# Fitting a minibinder to a phosphopantetheine-binding protein

Our target was a phosphopantetheine-binding protein from Streptomycetaceae, or possibly one domain of it.

Target sequence: MNPVREHLVTLLTEKFDTPSDTIGDDAALDDLDLDSLARIELVVTLQDHWGVALDDDLDSAADVTVGQLVGRIHALLAQPGRPVEPVASVASVEPDPSVEPVASVEPDPFVDPEQPPGPAA

The site was a largely helical surface with neighbouring loops, mixing hydrophobic and charged side chains. Against it we had a 63-residue minibinder with two helices.

Starting design: SMSAEELEEMRRVLKEDNDYMAGIARELRREGEMEEFWALVRIARGYRKAIKRIEKRLAEMAQ

In silico complex, binder last:
């Protein structure tokens, strides 16, 4: 039983609608009908779940296989204490509600500053 | 109803749009713009679902 492979298979079947009978170790991501962005999403999702640093270009290539991706994750998990220097605290930052008066600094006036009140008014 | 040829053309256009978005997503991630990255992924998920519906319809028409 391989928990990395089991998780990957579950992810492919549940989130990417990949038929489970097509998911063999030699199946390339392109053979599973994953387009370029789906492959990037898959890699980022695996990276986040396992806490490993995958490469958006190398590990999401069309010819990367299920077995290669599983092996890649296993190799990264074997590296002791090698966390990604995440910018997750920036992207998922706990809000600092009273630290910055961000509400009063609105640089872009936005899409329609002088919205006319109708046609040819 | 759409013909199989029209559905194939729509599928191709949606896939091209997804490829374009993939290029942008790589750039956003390289720049650390993760909020924009995930917003783009959300849009692409919608495209993927539409593509899957088209593929299902095409498979039904091939029966």
């Amino acid at each position: 039983m391989n928990p990395v492979r089991e998780h990957l298979v579950t992810l492919l079947t549940e989130k990417f609608d990949t038929p489970s009978d097509t998911i063999g170790d030699d199946a390339a991501l392109d053979d599973l009908d994953l387009d370029s962005l789906a492959r990037i999403e898959l890699v980022v999702t695996l990276q986040d779940h396992w806490g490993v640093a995958l490469d958006d270009d190398l590990d999401s290539a069309a010819d990367v296989t299920v077995g290669q991706l599983v092996g890649r994750i296993h190799a990264l998990l074997a590296q002791p204490g090698r966390p990604v220097e995440p910018v997750a605290s920036v992207a998922s930052v706990e809000p600092d509600p009273s630290v910055e008066p961000v509400a009063s600094v609105e640089p872009d006036p936005f899409v329609d500053p002088e919205q006319p009140p109708g046609p040819a008014a | 109803s759409m013909s199989a040829e029209e559905l194939e053309e729509m599928r191709r256009v949606l896939k091209e749009d997804n490829d374009y978005m993939a290029g942008i997503a790589r750039e956003l991630r390289r720049e650390g713009e993760m909020e924009e990255f995930w917003a783009l992924v959300r849009i692409a998920r919608g495209y993927r679902k539409a593509i899957k519906r088209i593929e299902k319809r095409l498979a039904e028409m091939a029966q």

Every structure and effect here came from computation, and none from experiment. Each candidate was built from the best design so far and compared with it.

## 1. K15Y, A22F and E55Q

In our computational screen, K15Y, A22F and E55Q were predicted to weaken binding. The binder's Ala22 had nestled against target Ser36 and Leu37, while its Lys15 and Glu55 merely lay near target Asp33. The candidate had no reliable pose. Phenylalanine may have been too bulky for alanine's place, but the edits could not be separated.

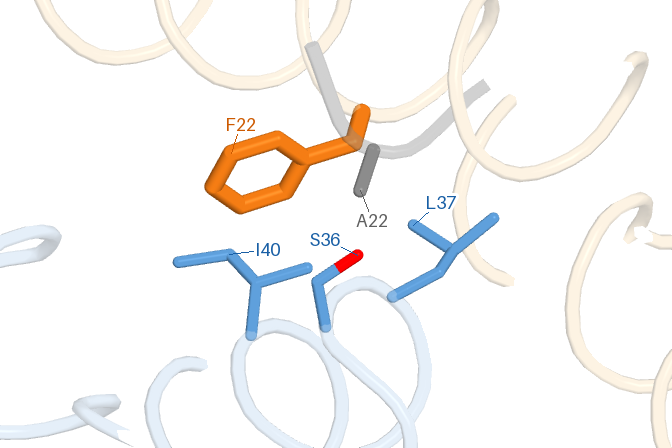
A22F beside target Ser36, Leu37 and Ile40, with the old side chain gray, the new one orange and target residues blue. These views use one predicted model apiece and draw its polar contacts as dashes; a bond that most other predictions lack is treated as absent in the text.

## 2. E36N and A44G

Applied to this binder, E36N and A44G were predicted to be beneficial. Binder position 36 had no lasting contact either way. Ala44, on the second helix, had rested on target Leu37, which glycine only grazed. The binder shifted, and its Met21 settled onto Leu37, so perhaps losing a methyl group allowed a better seating. Both edits were carried forward.

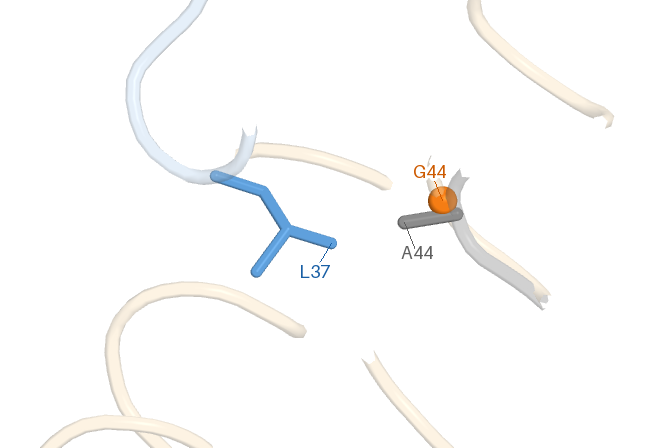
A44G near target Leu37, with the old binder laid onto the new pose.

## 3. V41T and K49R

The variant with V41T and K49R came out as affinity-enhancing in the prediction. The binder's Thr41 lay against target Glu41 as valine had, now offering a polar group to a charged neighbour. Arg49 formed a salt bridge with target Asp17, where lysine had held nothing steadily.

As the pose moved, binder Trp38 reached target Thr45 and binder Arg45 reached target Lys15. The first helix lost its hydrogen bond to target Ser36 and its salt bridge with target Asp57. Both edits stayed.

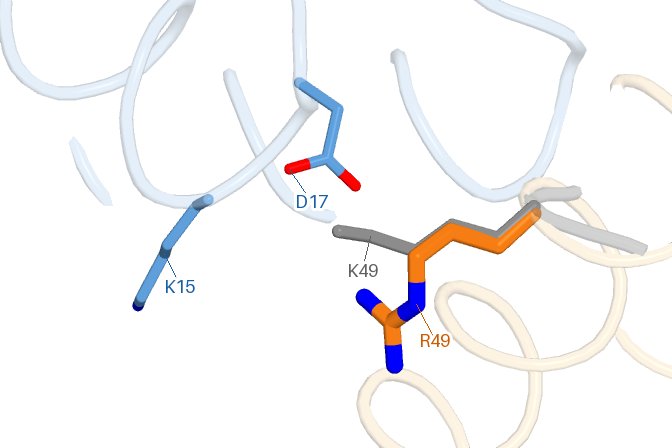
K49R near target Lys15 and Asp17, with the old binder laid onto the new pose.

## 4. R26V, R29Y and T41R

For the mutant carrying R26V, R29Y and T41R, predicted binding was greatly diminished. Binder positions 26 and 41 still met target Ile40 and Glu41, respectively. Tyr29 kept arginine's contact with target Val44 and hydrogen bond to Gln47, and added Leu58, but could not form the salt bridge with Asp56. The binder moved and lost its Arg49 bridge too. New contacts around target Asp33, Asp35 and Ser36 apparently did not compensate.

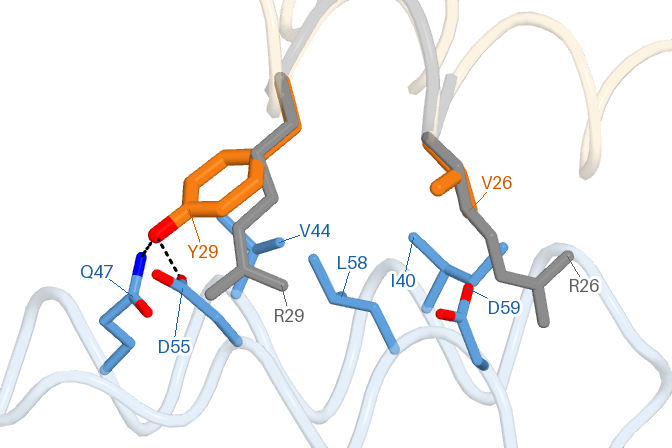
R29Y and R26V near target Ile40, Val44, Gln47 and Leu58, with the old binder laid onto the new pose.

## 5. A25G, W38M and L40M

As I read the prediction, A25G, W38M and L40M were a large loss for binding. The binder's Trp38 had covered target Val44 and Thr45, while its Ala25 and Leu40 brushed target Leu37. No dependable pose remained. Losing the broad ring could have mattered, as could a glycine loosening the first helix.

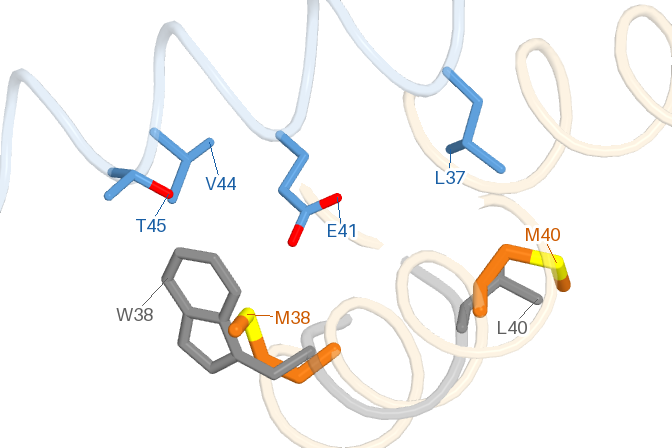
W38M and L40M near target Leu37, Glu41, Val44 and Thr45.

## 6. R48I and R49H

Binding after R48I and R49H was predicted to be much weaker. The binder's Arg48 had lain against target Phe16 and Ala38, and its Arg49 had paired with target Asp17. In the shifted pose, isoleucine only skimmed target Asp35 and histidine only skimmed Asp17. Both probably lacked the reach and charge for this acidic region.

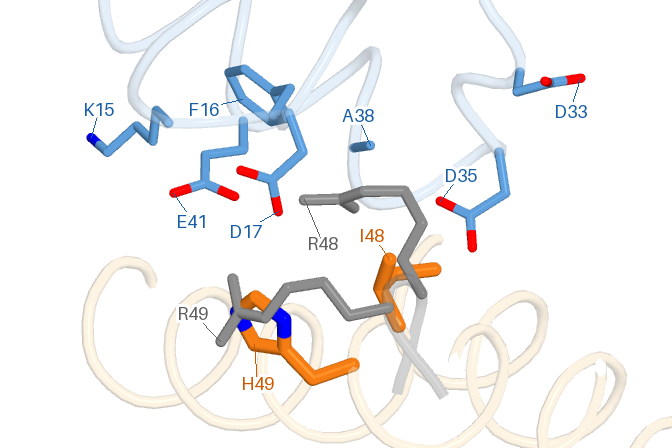
R48I and R49H near target Phe16, Asp17, Asp35 and Ala38.

## 7. T41K and K52F

Our screen predicted that T41K and K52F would weaken binding sharply. The binder's Thr41 had sat against target Glu41, and its Lys52 at the fringe of target Phe16, Asp17 and Asp33. The candidate found no convincing pose. A lysine facing glutamate might sound attractive, but together with the earlier arginine it suggested that a long side chain fitted poorly here.

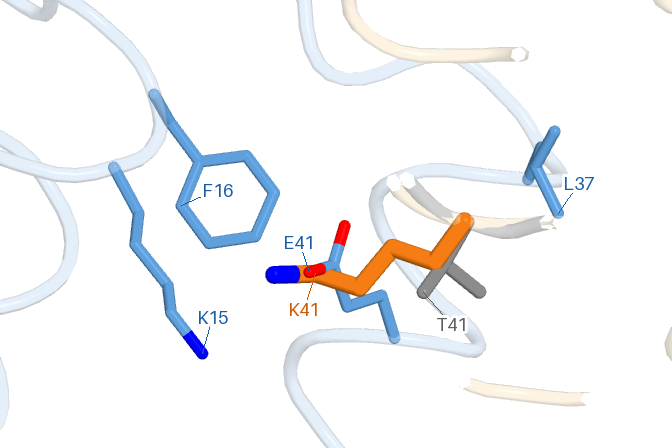
T41K near target Leu37 and Glu41, with the variant laid onto the earlier design's pose.

## 8. G44A and R48H

In this binder, G44A and R48H were predicted to be highly detrimental. The first restored a methyl group near target Leu37, and the second removed the arginine lying on target Phe16 and Ala38. The pose became uncertain, so I could not tell which edit mattered more.

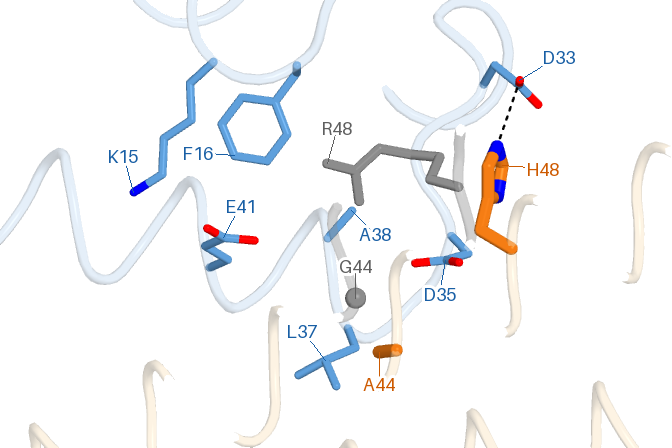
R48H and G44A near target Phe16, Leu37 and Ala38.

## 9. M21I and R49K

The variant with M21I and R49K was classed as strongly affinity-lowering by the prediction. The binder's Ile21 still met target Leu37, but Lys49 lost the salt bridge with target Asp17 as the pose shifted. Charge alone seemed insufficient in this pose, although branched isoleucine may also have changed the seating.

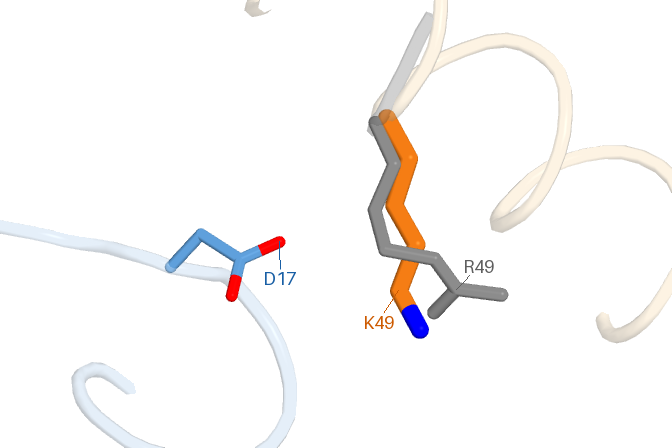
R49K near target Asp17, with the old binder laid onto the new pose.

## 10. N18L, R26L and A50V

In the mutant with N18L, R26L and A50V, predicted binding was enhanced. Binder position 18 traded a hydrogen bond to target Asp35 for packing against it. Leu26 took over arginine's contact with target Ile40, a natural hydrophobic partner, while position 50 had no steady contact before or after.

The binder shifted, losing the packing of its Trp38 on target Thr45 and its Arg45 on target Glu41. The contacts alone did not explain the gain. All three edits were kept.

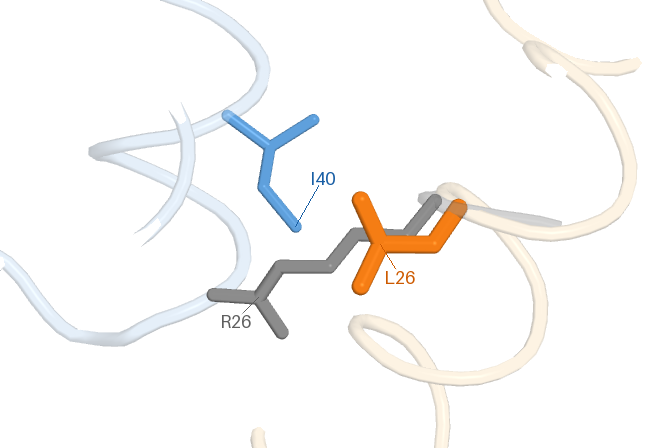
R26L near target Ile40, with the old binder laid onto the new pose.

## 11. M10I, D19E and M34V

To my reading, M10I, D19E and M34V were a predicted gain for binding. The binder's Asp19 had hardly reached target Ser36. Glutamate, one carbon longer, hydrogen-bonded to both its side chain and its backbone, a plausible source of the gain.

Binder position 10 made no stable contact, and position 34 went from grazing target Val44 to grazing Val90 and Val93. The pose adjusted, bringing binder Leu26 against target Asp56. These edits were carried forward.

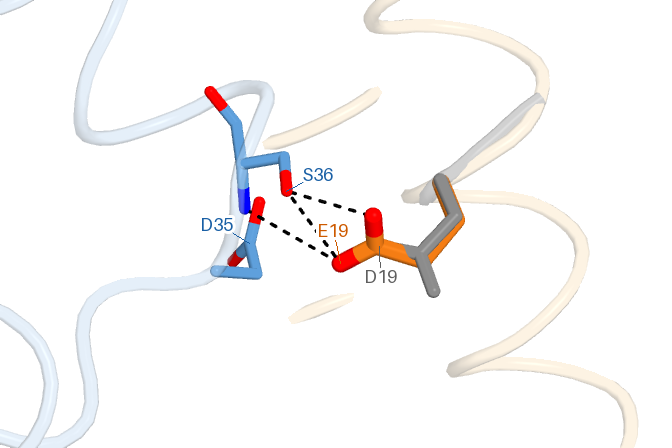
D19E near target Asp35 and Ser36, with the old binder laid onto the new pose.

## 12. R29H, F37W and R45H

Predicted binding after R29H, F37W and R45H was far weaker. The binder's His29 stayed on target Val44 but lost the Asp56 salt bridge. Its Trp37 met target Glu41 and Val44, where phenylalanine had covered Ile40 and Val44, and its Trp38 came off Val44.

Binder His45 hydrogen-bonded to target Glu41 and the backbone of target Lys15, and touched Phe16, but gave up arginine's salt bridge with Glu41. The new contacts seemed poor substitutes for ion pairs and hydrophobic cover.

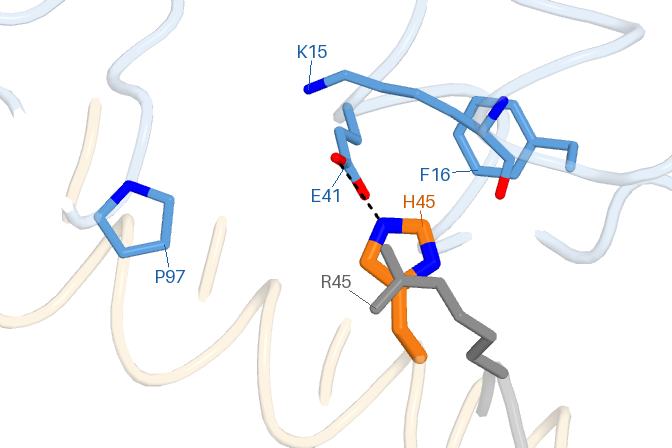
R45H near target Lys15, Phe16 and Glu41.

## 13. L26I and R29K

In the screen, L26I and R29K were predicted to weaken binding. The binder's Ile26 and Lys29 kept target Ile40 and Val44, respectively, but the pose moved and both lost target Asp56. Even conservative swaps appeared to miss the shape needed to reach that loop.

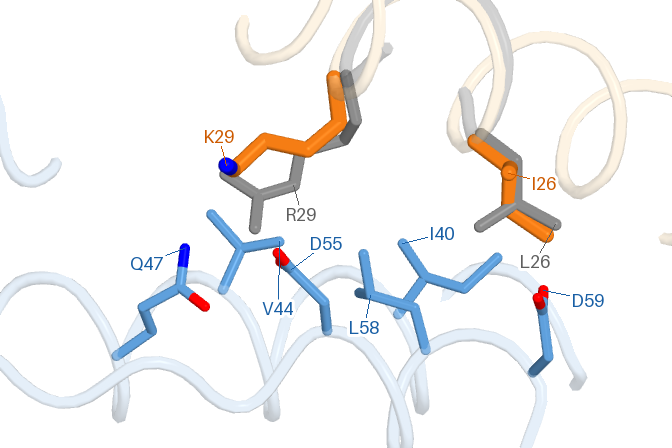
R29K and L26I near target Ile40, Val44 and Gln47, with the old binder laid onto the new pose.

## 14. F37M and E55D

Applied together, F37M and E55D were predicted to be very detrimental to binding. The binder's Phe37 had spanned target Ile40 and Val44, whereas methionine met only Val44. Position 55 had no steady partner either way. Although binder Arg29 and Trp38 gained packing on target Asp56 and Thr45, I suspected that losing the ring's contact with Ile40 cost more.

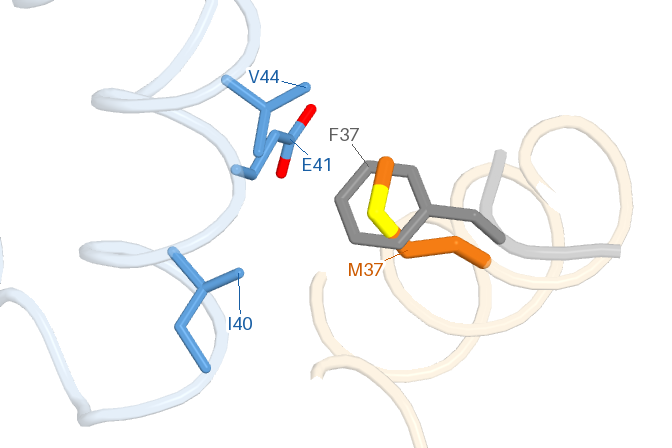
F37M near target Ile40, Glu41 and Val44.

## 15. F37Y, L40V and R48K

The variant with F37Y, L40V and R48K was predicted to be strongly affinity-lowering. By now the binder's Arg48 lay against target Ala38 and bridged both Asp35 and Glu41, a job suited to its broad charged head. Tyrosine added a hydroxyl to the ring covering target Ile40 and Val44, and valine shortened a marginal neighbour of target Leu37. With no trustworthy pose, the cause remained open.

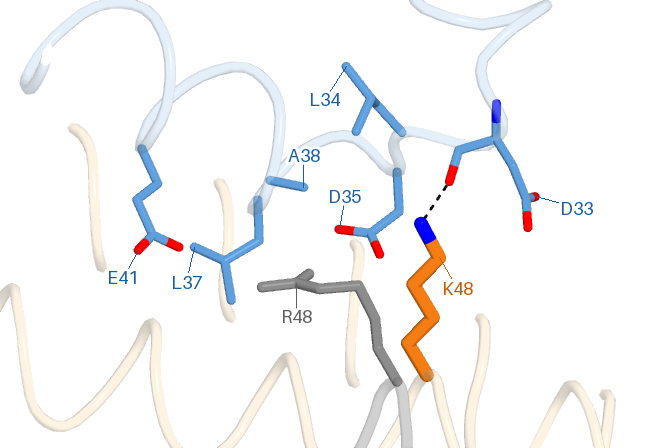
R48K near target Asp35, Ala38 and Glu41.

## 16. L40F, R45H and R48M

For the L40F, R45H and R48M mutant, modelled binding was diminished. The binder's Phe40 only brushed target Leu37, like leucine before it. In a shifted pose, its His45 met target Phe16 and hydrogen-bonded to Glu41, while its Met48 rested on target Asp35. Neither kept arginine's salt bridges, which probably accounted for the decline.

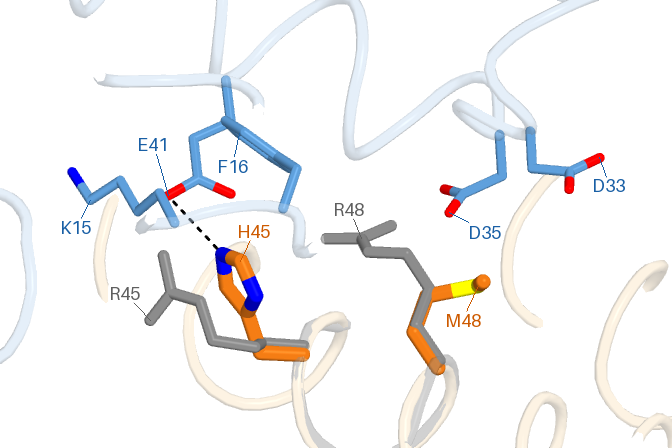
R45H and R48M near target Phe16, Asp35 and Glu41, with the old binder laid onto the new pose.

## 17. A25T, V34Y and E55R

The way I saw it, A25T, V34Y and E55R were a large predicted loss. Yet the binder's Thr25 packed on target Leu37, which alanine had only grazed, and its Arg55 gained a salt bridge with target Asp33. Tyr34 skimmed target Val44 and Gln47 instead of Val90 and Val93. The pose moved, but these contacts did not explain the result.

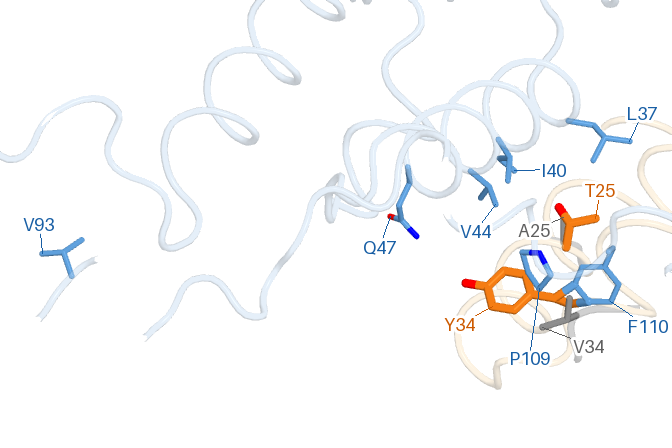
V34Y and A25T near target Leu37, Val44, Gln47 and Val93.

## 18. E19Q, R45K and K52N

Binding after E19Q, R45K and K52N was expected to be weaker. The binder's Gln19 lost glutamate's hydrogen bonds to target Ser36. Its Lys45 only brushed target Lys15 and no longer bridged Glu41, and its Asn52 lost the salt bridge that Lys52 had by then formed with target Asp17. Any of these losses could have contributed.

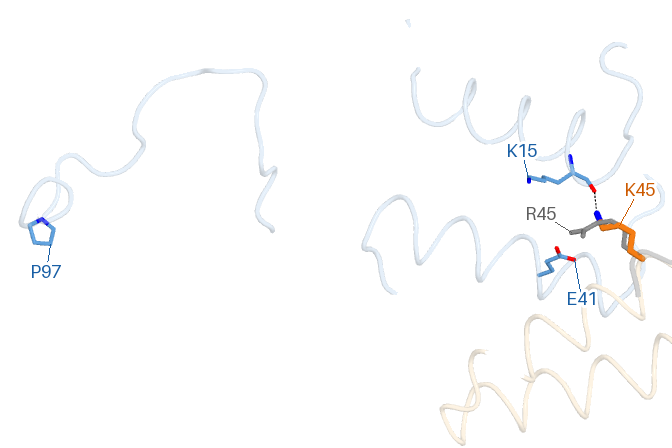
R45K near target Lys15 and Glu41.

## What the predictions favored

The best design overall was candidate 11, carrying M10I, N18L, D19E, R26L, M34V, E36N, V41T, A44G, K49R and A50V. It was predicted to bind far better than the start, with a confidently modelled interface.

Final design: SMSAEELEEIRRVLKEDLEYMAGIALELRREGEVENFWALTRIGRGYRRVIKRIEKRLAEMAQ

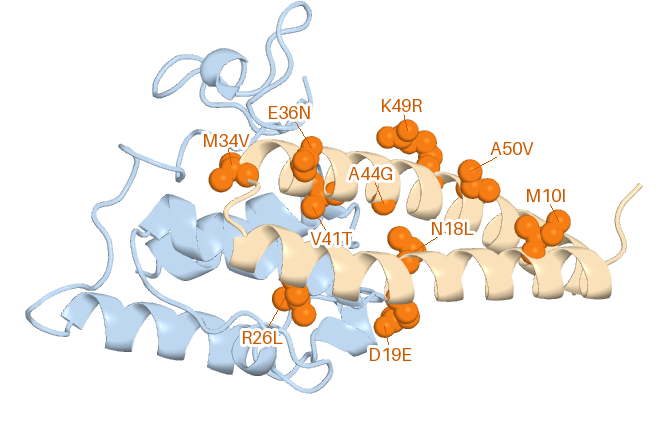
The final complex, with the target pale blue, the binder pale orange and side chains that differ from the start as orange spheres.

Edits always came in groups, so the lessons for single positions were inferences. The predictions favored a hydrophobic centre, with binder Met21 and Ala22 on target Leu37, Leu26 and Phe37 on target Ile40, and Phe37 and Trp38 on target Val44. They also favored compact side chains at binder positions 41 and 44.

Around that centre, they favored polar groups with enough reach: binder Glu19 for target Ser36, Arg29 for Asp56, Arg45 for Glu41, Arg48 for Asp35 and Glu41, and Lys52 for Asp17. Binder Leu18 rested against target Asp35. Arg49 was retained, although its earlier bridge was absent from the final interface.

The changes to avoid, by these predictions, were bulk at binder position 22, long basic side chains at 41, and replacements for Phe37 or the interface arginines, even by close chemical relatives.